# Nanobody substitutions against an antitoxin SocA-like Panacea domain

A phenylalanine, preceded in its helix by an aspartate and a glutamate, placed an aromatic ring beside two negative charges on the target, an antitoxin SocA-like Panacea domain-containing protein from the Patescibacteria group. The binder was a nanobody of 115 residues. All structures and effects described here came from calculation, and none from experiment.

Target sequence: MDIDITKKVILYLVNEMGSLVGGSPKMMKMMFLIEHYDPNKGELVKRGLLDNVFVIHHQGVFSNDVMHCFNDLVSGGKIEDRFPLKANTRSEFRLGYKERIDNIIDEFKTIPNYDLEDTILTMLGIDPYHKQEHYGTRVRDLIKVNLLEEEKKAEEIE

Starting nanobody: EVQLVESGGGLVQAGESLRLSCAASGSTDIIQYAGWYRQPPGKQREGVAAITKRGFGFYAESVKGRFAISKANAKNTVYLQMNSLRPEDTAVYYCKVYIEDQLYWGQGTQVTVSS

Predicted structure:
């Protein structure tokens, strides 16, 4: 997990989504998509972009790693924890990261939080109406994808 | 104002195919998100498939490889192609469409698969 990059991504996400970011539950789901979704192929990637650990949760998906980074940004005054979230500073990205993240934002930003939850659980092969049967399961254990392609995507981040 | 018109259900034999359609009338916007849900007899409603704004489909494990979701933006219509149908696919099927910043549900269409 790269804490500094994760914080930059959270700041960028909150800035770029404006009011559509909503609260931290939707921010968390967008961070899941940034971690595990390939916007060019429309499929999940087992090895995450930033190595944040996500699990199945009553809000769909959740990462303690991401929440720690978010709380640090709030404590440092860089994000106001309100509805909608507000960023007080901007973030800098490498071009490769920015394009991927921009595509994910464009694809999902208008989906309301609860429908985004349903969509993500469906991507993971989980019936949203029976999600509690999966609480605490690591999302990467649910994803079956080509390992060579995952390694190439991770190298593009670095 | 926006109405969803579901069609394509019916009675079929196991192993046969059906194509469900869900047309969103009364709107000039494109569908930004859609899904298909089903309620089997005596059971809770369950998610079947979803499609994103860019047209990528995602599926419940029980239907992967057999069902395909798609949309036609010019017609504001979402489709569910259901192949290799099984008796456990018997359910009322509902579409859900996000369009004009609101969610709409279809009224449901019966699919019955006999062995």
């Amino acid at each position: 997990m790269d804490i500094d990059i994760t914080k930059k991504v959270i700041l960028y996400l909150v800035n770029e989504m404006g009011s559509l970011v909503g609260g931290s539950p939707k921010m968390m789901k967008m961070m899941f998509l940034i971690e595990h979704y390939d916007p060019n192929k429309g499929e999940l990637v087992k090895r995450g972009l930033l190595d944040n650990v996500f699990v199945i949760h009553h809000q769909g998906v959740f990462s303690n790693d991401v929440m720690h980074c978010f709380n640090d940004l709030v404590s440092g005054g860089k994000i106001e924890d309100r509805f909608p979230l507000k960023a007080n500073t901007r973030s800098e990205f490498r071009l490769g990261y920015k394009e991927r993240i921009d595509n994910i934002i464009d694809e999902f930003k208008t989906i309301p939080n609860y429908d985004l939850e349903d969509t993500i659980l469906t991507m993971l092969g989980i019936d949203p109406y029976h999600k509690q049967e999966h609480y605490g399961t690591r999302v990467r254990d649910l994803i079956k994808v080509n390992l060579l392609e995952e390694e190439k995507k991770a190298e593009e981040i670095e | 104002e926006v109405q969803l018109v579901e069609s394509g259900g019916g009675l079929v034999q196991a192993g046969e195919s059906l194509r469900l359609s869900c047309a969103a009338s009364g709107s000039t916007d494109i569908i930004q998100y859609a899904g298909w849900y089903r309620q089997p007899p005596g059971k809770q409603r369950e998610g079947v498939a979803a499609i994103t704004k860019r047209g990528f489909g995602f599926y419940a494990e029980s239907v992967k490889g057999r069902f395909a979701i798609s949309k036609a933006n010019a017609k504001n219509t979402v489709y569910l192609q259901m192949n290799s149908l099984r008796p456990e696919d018997t359910a009322v099927y509902y579409c859900k469409v996000y369009i004009e910043d609101q969610l709409y549900w279809g009224q449901g269409t019966q699919v019955t698969v006999s062995s």

Numbering was sequential along each chain rather than by an antibody scheme. In the starting model, the nanobody's CDR1 met target Thr110 to Thr119, CDR2 reached the Asp106–Phe108 segment and the loop around Gly42, and CDR3 Lys96 paired with target Asp115 and Asp118. Each mutant was compared with the parent sequence, meaning the best design up to that point.

## F56W/F58N

The double substitution F56W/F58N in CDR2 was predicted to be deleterious. Binder Phe56 had rested against target Lys41 and Gly42, and Phe58 against Gly42 and Met123. The mutant could not be placed reliably, leaving open whether the larger ring at 56 or the small polar amide at 58 was responsible.

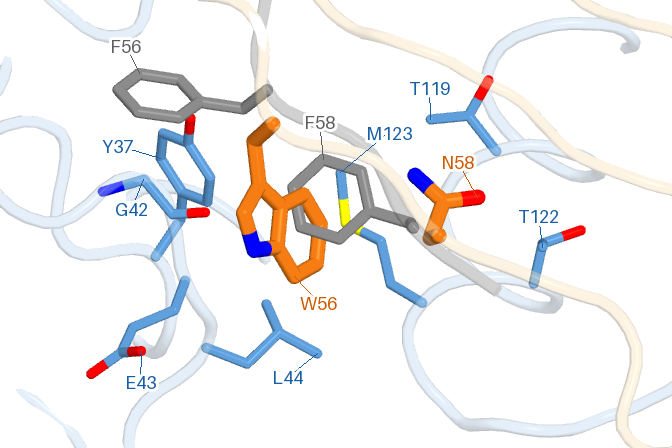
F56W/F58N near target Gly42 and Met123, with old side chains gray, new ones orange and target residues blue. These views use one predicted model apiece and draw its polar contacts as dashes; only those that persist from model to model count as bonds in the text.

## Y33N/Y98D

With Y33N/Y98D, the modelled interaction became much weaker. CDR1 Tyr33 had covered target Ile111, Asp115 and Thr119, while CDR3 Tyr98 lay on Thr110 and Pro112 and hydrogen-bonded to the Thr110 backbone. No dependable complex emerged. Small polar groups were probably poor cover for these partly nonpolar patches.

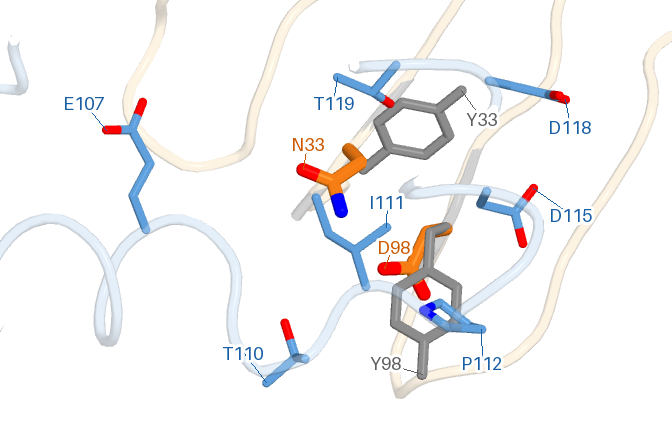
Y33N/Y98D laid onto the earlier design's pose, near target Thr110, Ile111 and Pro112.

## Q32G/F56L

The Q32G/F56L mutant was far inferior by the score. Glycine removed the CDR1 side chain that had hydrogen-bonded to target Thr110, and leucine replaced the ring beside Lys41 and Gly42. The binding mode was uncertain, and the two effects could not be separated.

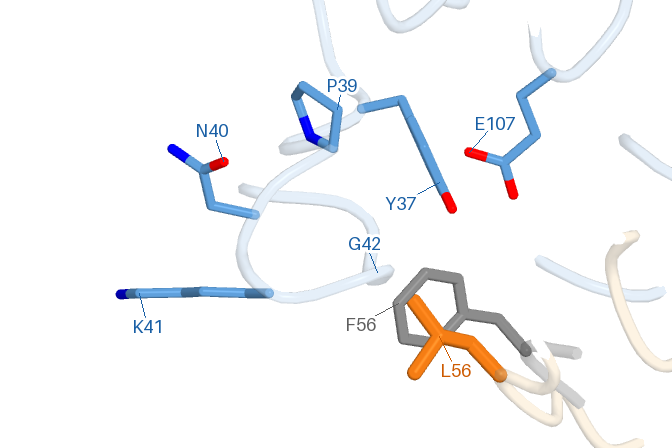
F56L beside target Lys41 and Gly42.

## Y33M/K53H

Combining Y33M and K53H weakened the modelled interaction. Methionine put a flexible chain where the ring had met target Ile111, and histidine, being mostly uncharged, was unlikely to reproduce the salt bridge from CDR2 Lys53 to target Asp106. Without a trustworthy model, these explanations remained tentative.

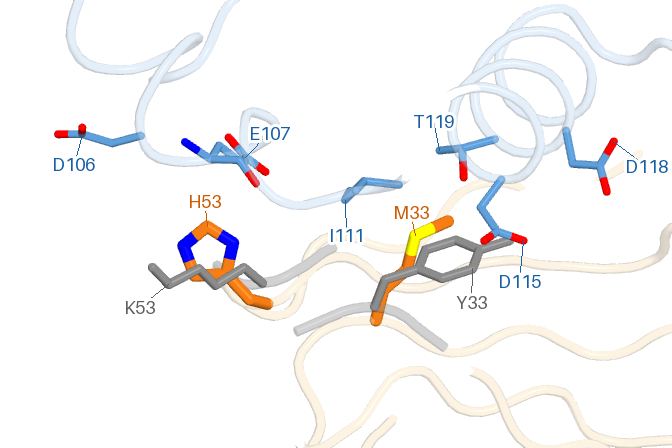
Y33M/K53H with target Asp106, Glu107 and Ile111.

## F56L/Y98M

F56L/Y98M was predicted to be strongly deleterious. Both binder positions lost aromatic rings, one from target Lys41 and Gly42, the other from Thr110 and Pro112. The new side chains were hydrophobic, yet no convincing orientation was found, so nonpolar character alone appeared insufficient.

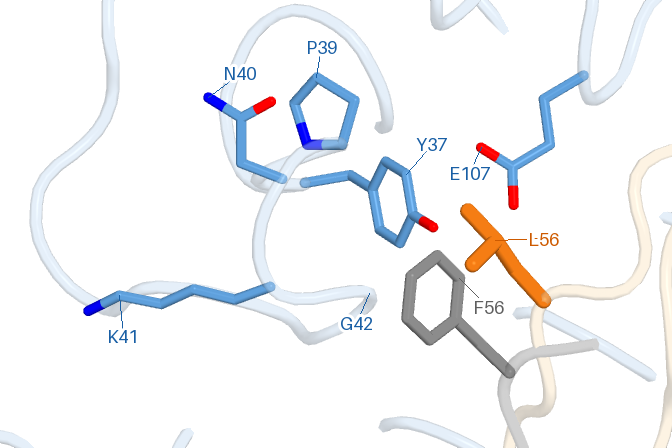
F56L against the target loop from Pro39 to Gly42.

## R54L/Y98H

The R54L/Y98H pair was predicted to be neutral, and the starting design remained the parent sequence. CDR2 Leu54 still touched target Glu107 but lacked the arginine's hydrogen bond to the Pro39 backbone. Binder His98 stayed on target Thr110 and Pro112 without the tyrosine's hydrogen bond. Neither bond seemed essential, and a flat ring may have been enough at 98.

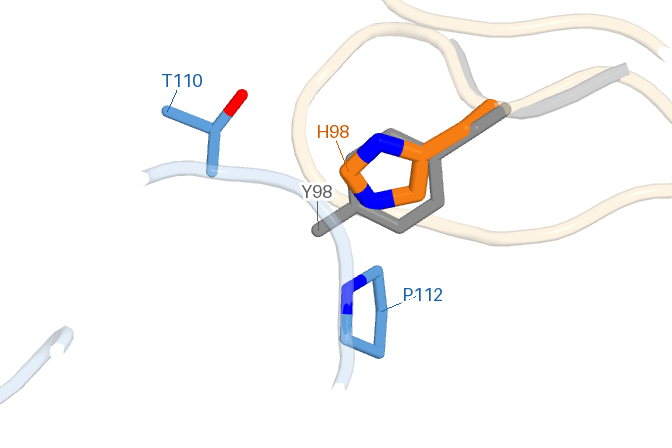
Y98H beside target Thr110 and Pro112.

## Y33L/F56G

Y33L/F56G made the modelled interaction much stronger and became the parent sequence. Binder Leu33 retained the tyrosine's contacts with target Ile111, Asp115 and Thr119, whereas Gly56 only grazed Gly42. Elsewhere, binder Ala50 reached target Thr122, Tyr98 reached Ile111, and framework Glu61 formed a backbone-to-backbone hydrogen bond with Gly125. Binder Thr52 stopped packing against target Glu107, and Lys53 lost its salt bridge to Asp106.

Removing bulk may have let the nanobody settle differently, at the price of an ion pair. Neither substitution was tested alone, so the credit belonged to both together.

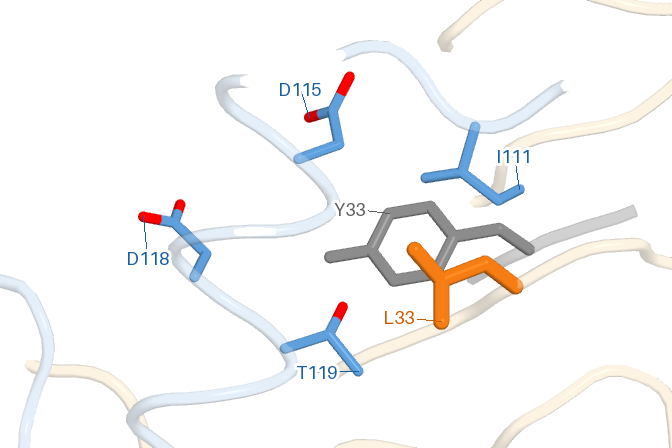
Y33L among target Ile111, Asp115 and Thr119.

## K53S

On its own, K53S was far inferior by the score. Binder Lys53 had only brushed target Glu107, and serine hydrogen-bonded to it. Binder Gln44 also gained contacts with target Tyr129 and His130, and Arg54 with Pro39. These contacts did not explain the decline, although losing a positive charge near an acidic surface might have contributed.

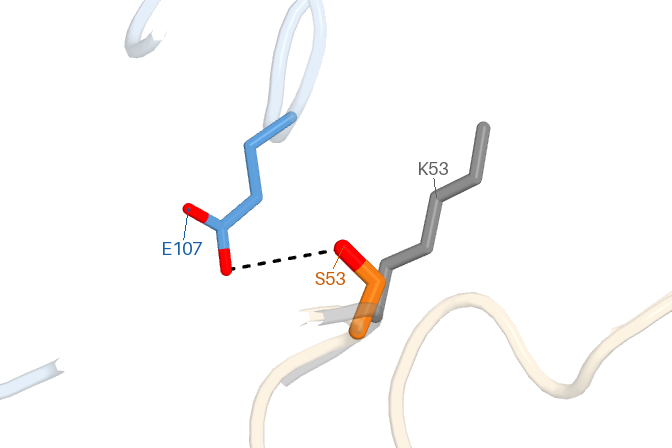
K53S next to target Glu107.

## F58M

A much weaker modelled interaction followed from F58M. In the parent sequence, binder Phe58 sat among target Tyr37, Glu43, Thr122 and Met123; with methionine, the complex could not be modelled with confidence. This single substitution suggested that a broad, rigid ring filled the site better than a flexible chain.

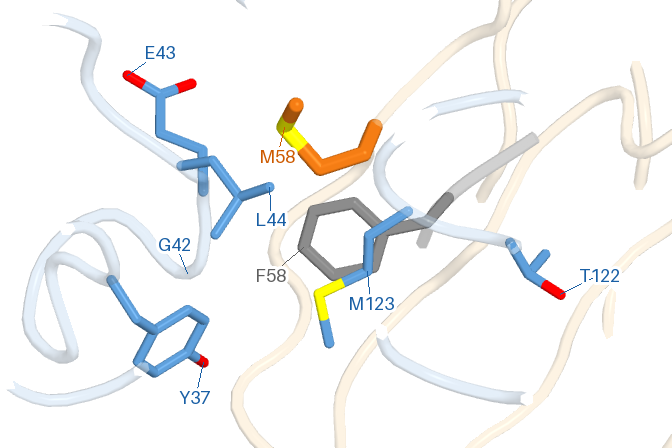
F58M amid target Tyr37, Glu43, Thr122 and Met123.

## L33V/K53W

L33V/K53W was predicted to be highly deleterious. Valine shortened the side chain that met target Ile111, Asp115 and Thr119, and tryptophan put an uncharged, bulky ring near Glu107. Either could have accounted for the lack of a reliable complex.

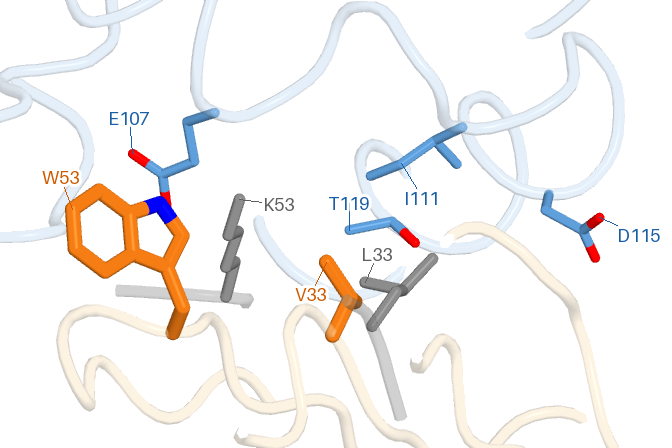
L33V/K53W with target Glu107, Ile111 and Thr119.

## T52N/F58V

The score placed T52N/F58V far below the parent sequence. CDR2 Thr52 had hydrogen-bonded to target Glu107 and leaned on Phe108, while Phe58 had bridged target Tyr37 and Met123. Both substitutions reduced nonpolar surface, a plausible cause, but the mutant's position on the target was unresolved.

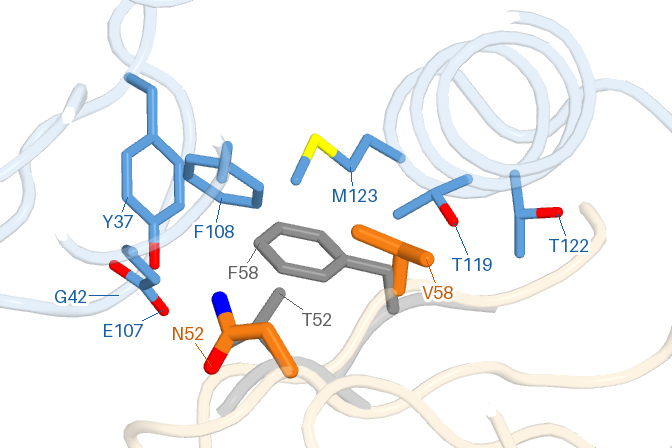
T52N/F58V superimposed on the earlier design's pose, near target Tyr37, Phe108 and Met123.

## T52V

T52V was predicted to be beneficial and was carried forward. Valine has nearly the shape of threonine, with a methyl in place of the hydroxyl. Binder Val52 gave up the hydrogen bond to target Glu107 and kept the contact with Phe108. Burying a hydroxyl costs its interactions with water, so a fully nonpolar group probably suited this aromatic neighbour better.

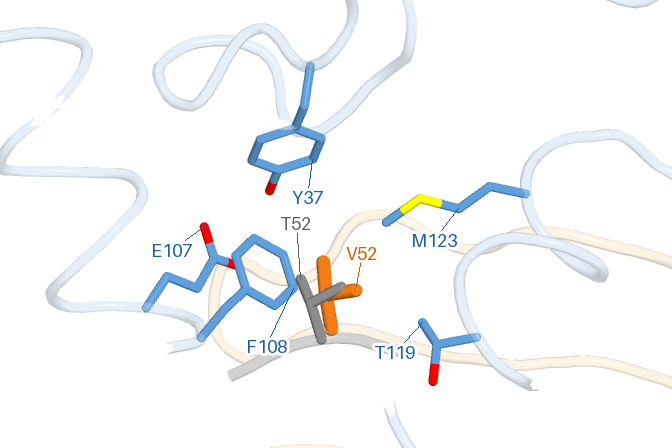
T52V beside target Glu107 and Phe108.

## L33F/R54V

The modelled interaction was much weaker with L33F/R54V. Binder Phe33 met target Ile111 and Thr119, as leucine had. Arg54 had by now contacted target Pro39 and Asn103 and held Glu107 through a salt bridge and a backbone hydrogen bond, but valine merely skimmed the area.

Farther away, the binder's framework Tyr37 lost target Asp118 and Tyr129, and Gly47 lost its backbone hydrogen bond to Asp127. This suggested a shift of the whole nanobody, which either substitution might have caused.

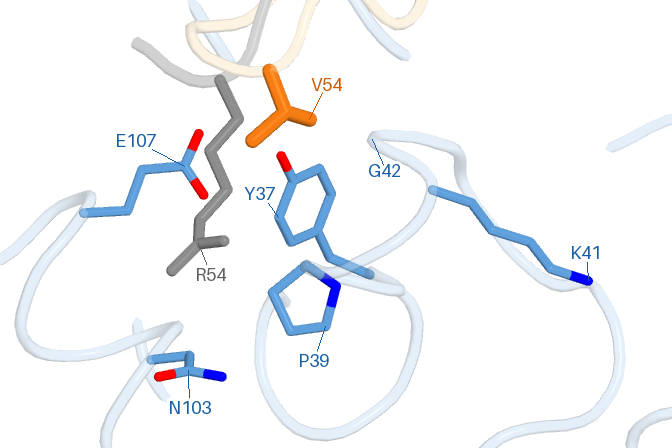
R54V near target Pro39, Asn103 and Glu107.

## K53S/Y98F

K53S/Y98F proved far inferior by the score and gave no credible binding mode. Binder Lys53 had lain against target Glu107, and Tyr98 had covered Thr110, Ile111 and Pro112 while hydrogen-bonding to the Thr110 backbone. K53S had already scored badly alone, so this result said little about Y98F.

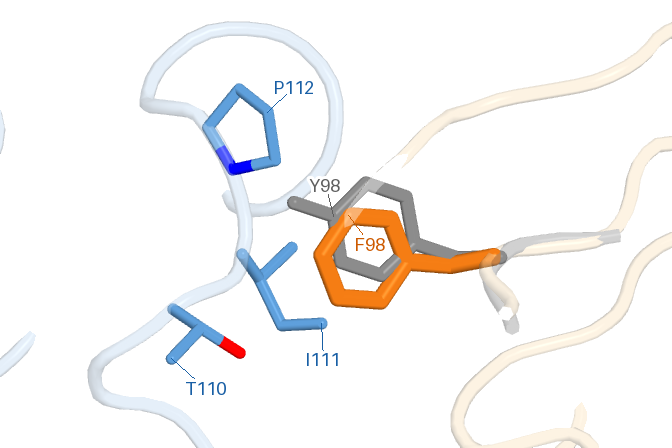
Y98F overlaid on the earlier design's pose, with target Thr110, Ile111 and Pro112.

## R54S/Y98F

R54S/Y98F was superior by the score and became the parent sequence. Binder Ser54 surrendered the salt bridge but hydrogen-bonded to target Tyr37 and Glu107, and the backbone bond to Glu107 persisted. Phe98 lost its hydrogen bond along with the hydroxyl, yet still covered target Thr110 to Pro112. Short polar contacts at 54 and ring packing at 98 apparently sufficed, though their separate contributions were unknown.

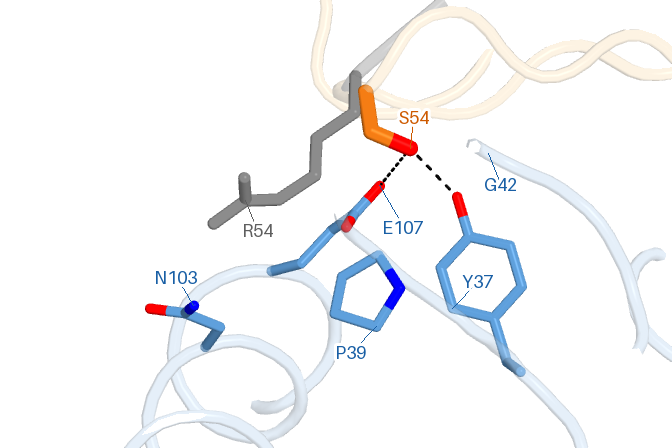
R54S with target Tyr37, Pro39 and Glu107.

## A50L/L103N

Introducing A50L/L103N weakened the modelled interaction. CDR2 Leu50 added target Thr119 to alanine's contact with Thr122, CDR3 Asn103 hydrogen-bonded to target Asp115 where leucine had packed, and binder Val52 reached Glu107. However, hydrogen bonds vanished from binder Tyr37, Glu61 and Asp101 to target Asp118, Gly125 and Thr110, respectively. The larger residue at 50 may have propped the surfaces apart.

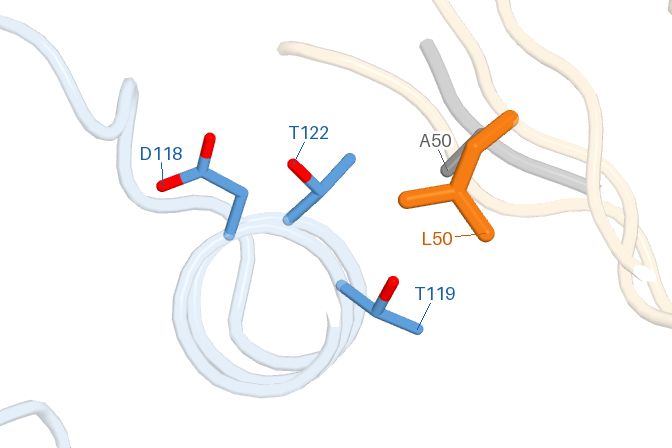
A50L facing target Asp118, Thr119 and Thr122.

## F58V

F58V alone was predicted to be strongly deleterious, and its placement was unreliable. Valine was probably too short to span target Tyr37, Glu43, Thr122 and Met123 as binder Phe58 had. Like the methionine mutant, it pointed to a need for the ring.

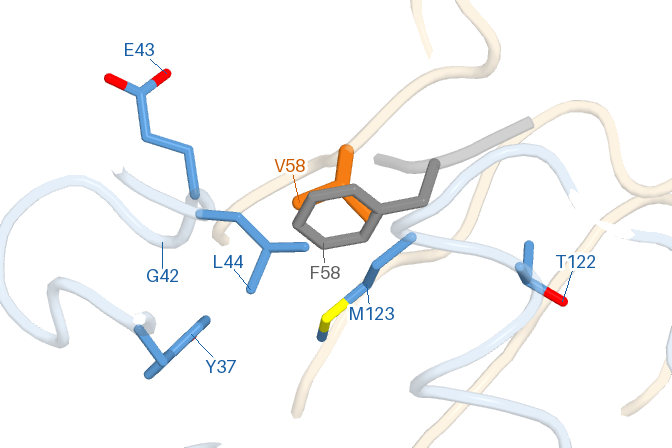
F58V surrounded by target Tyr37, Glu43, Thr122 and Met123.

## K53E/L103H

K53E/L103H was inferior by the score. Binder Glu53 preserved the packing and backbone hydrogen bond with target Glu107. His103 added a hydrogen bond to target Asp115 and a contact with Pro112, while binder Asp101 stopped packing on Thr110. The contacts changed little, but reversing a charge beside target Asp106 and Glu107 could have introduced repulsion.

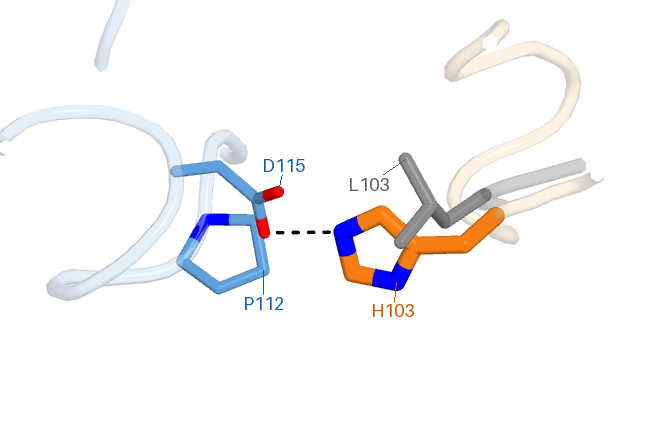
L103H next to target Pro112 and Asp115.

## The final design and the target's preferences

The best design carried Y33L/T52V/R54S/F56G/Y98F. It was far superior to the start by the score, and its interface was predicted with confidence.

Final nanobody: EVQLVESGGGLVQAGESLRLSCAASGSTDIIQLAGWYRQPPGKQREGVAAIVKSGGGFYAESVKGRFAISKANAKNTVYLQMNSLRPEDTAVYYCKVFIEDQLYWGQGTQVTVSS

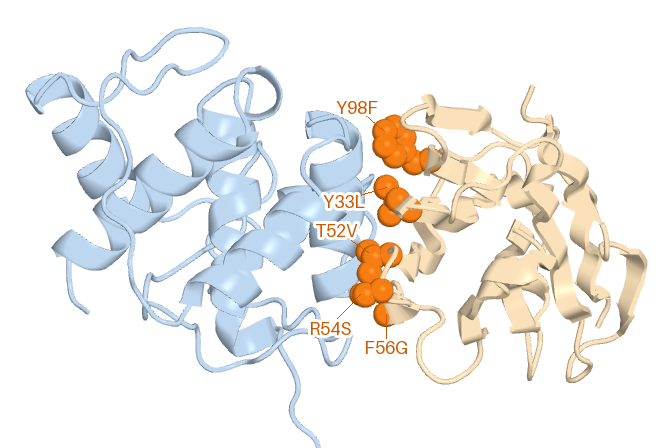
The whole final complex, with the target pale blue, the binder pale orange and side chains differing from the start as orange spheres.

The predictions favored well-fitted nonpolar side chains on the binder: phenylalanine at 58 between target Tyr37 and Met123, valine at 52 against Phe108, leucine at 33 on Ile111 and Thr119, and a ring at 98 over Thr110 to Pro112. They also favored glycine at 56 and serine at 54, the latter bonding to target Tyr37 and Glu107. Only the preferences at 52 and 58 among these rested on single substitutions.

Lysine was preferred at binder position 53, near the acidic helix. The final model also retained the salt bridge from binder Lys96 to target Asp115 and framework contacts with Asp118, Gly125, Asp127 and Tyr129, although those positions were never varied.

The predictions argued against replacing Phe58 or Lys53 and, less certainly, against bulk at 50 or 56 and polar residues at 103. Added hydrogen bonds were no guarantee of stronger predicted binding, especially when contacts elsewhere were lost.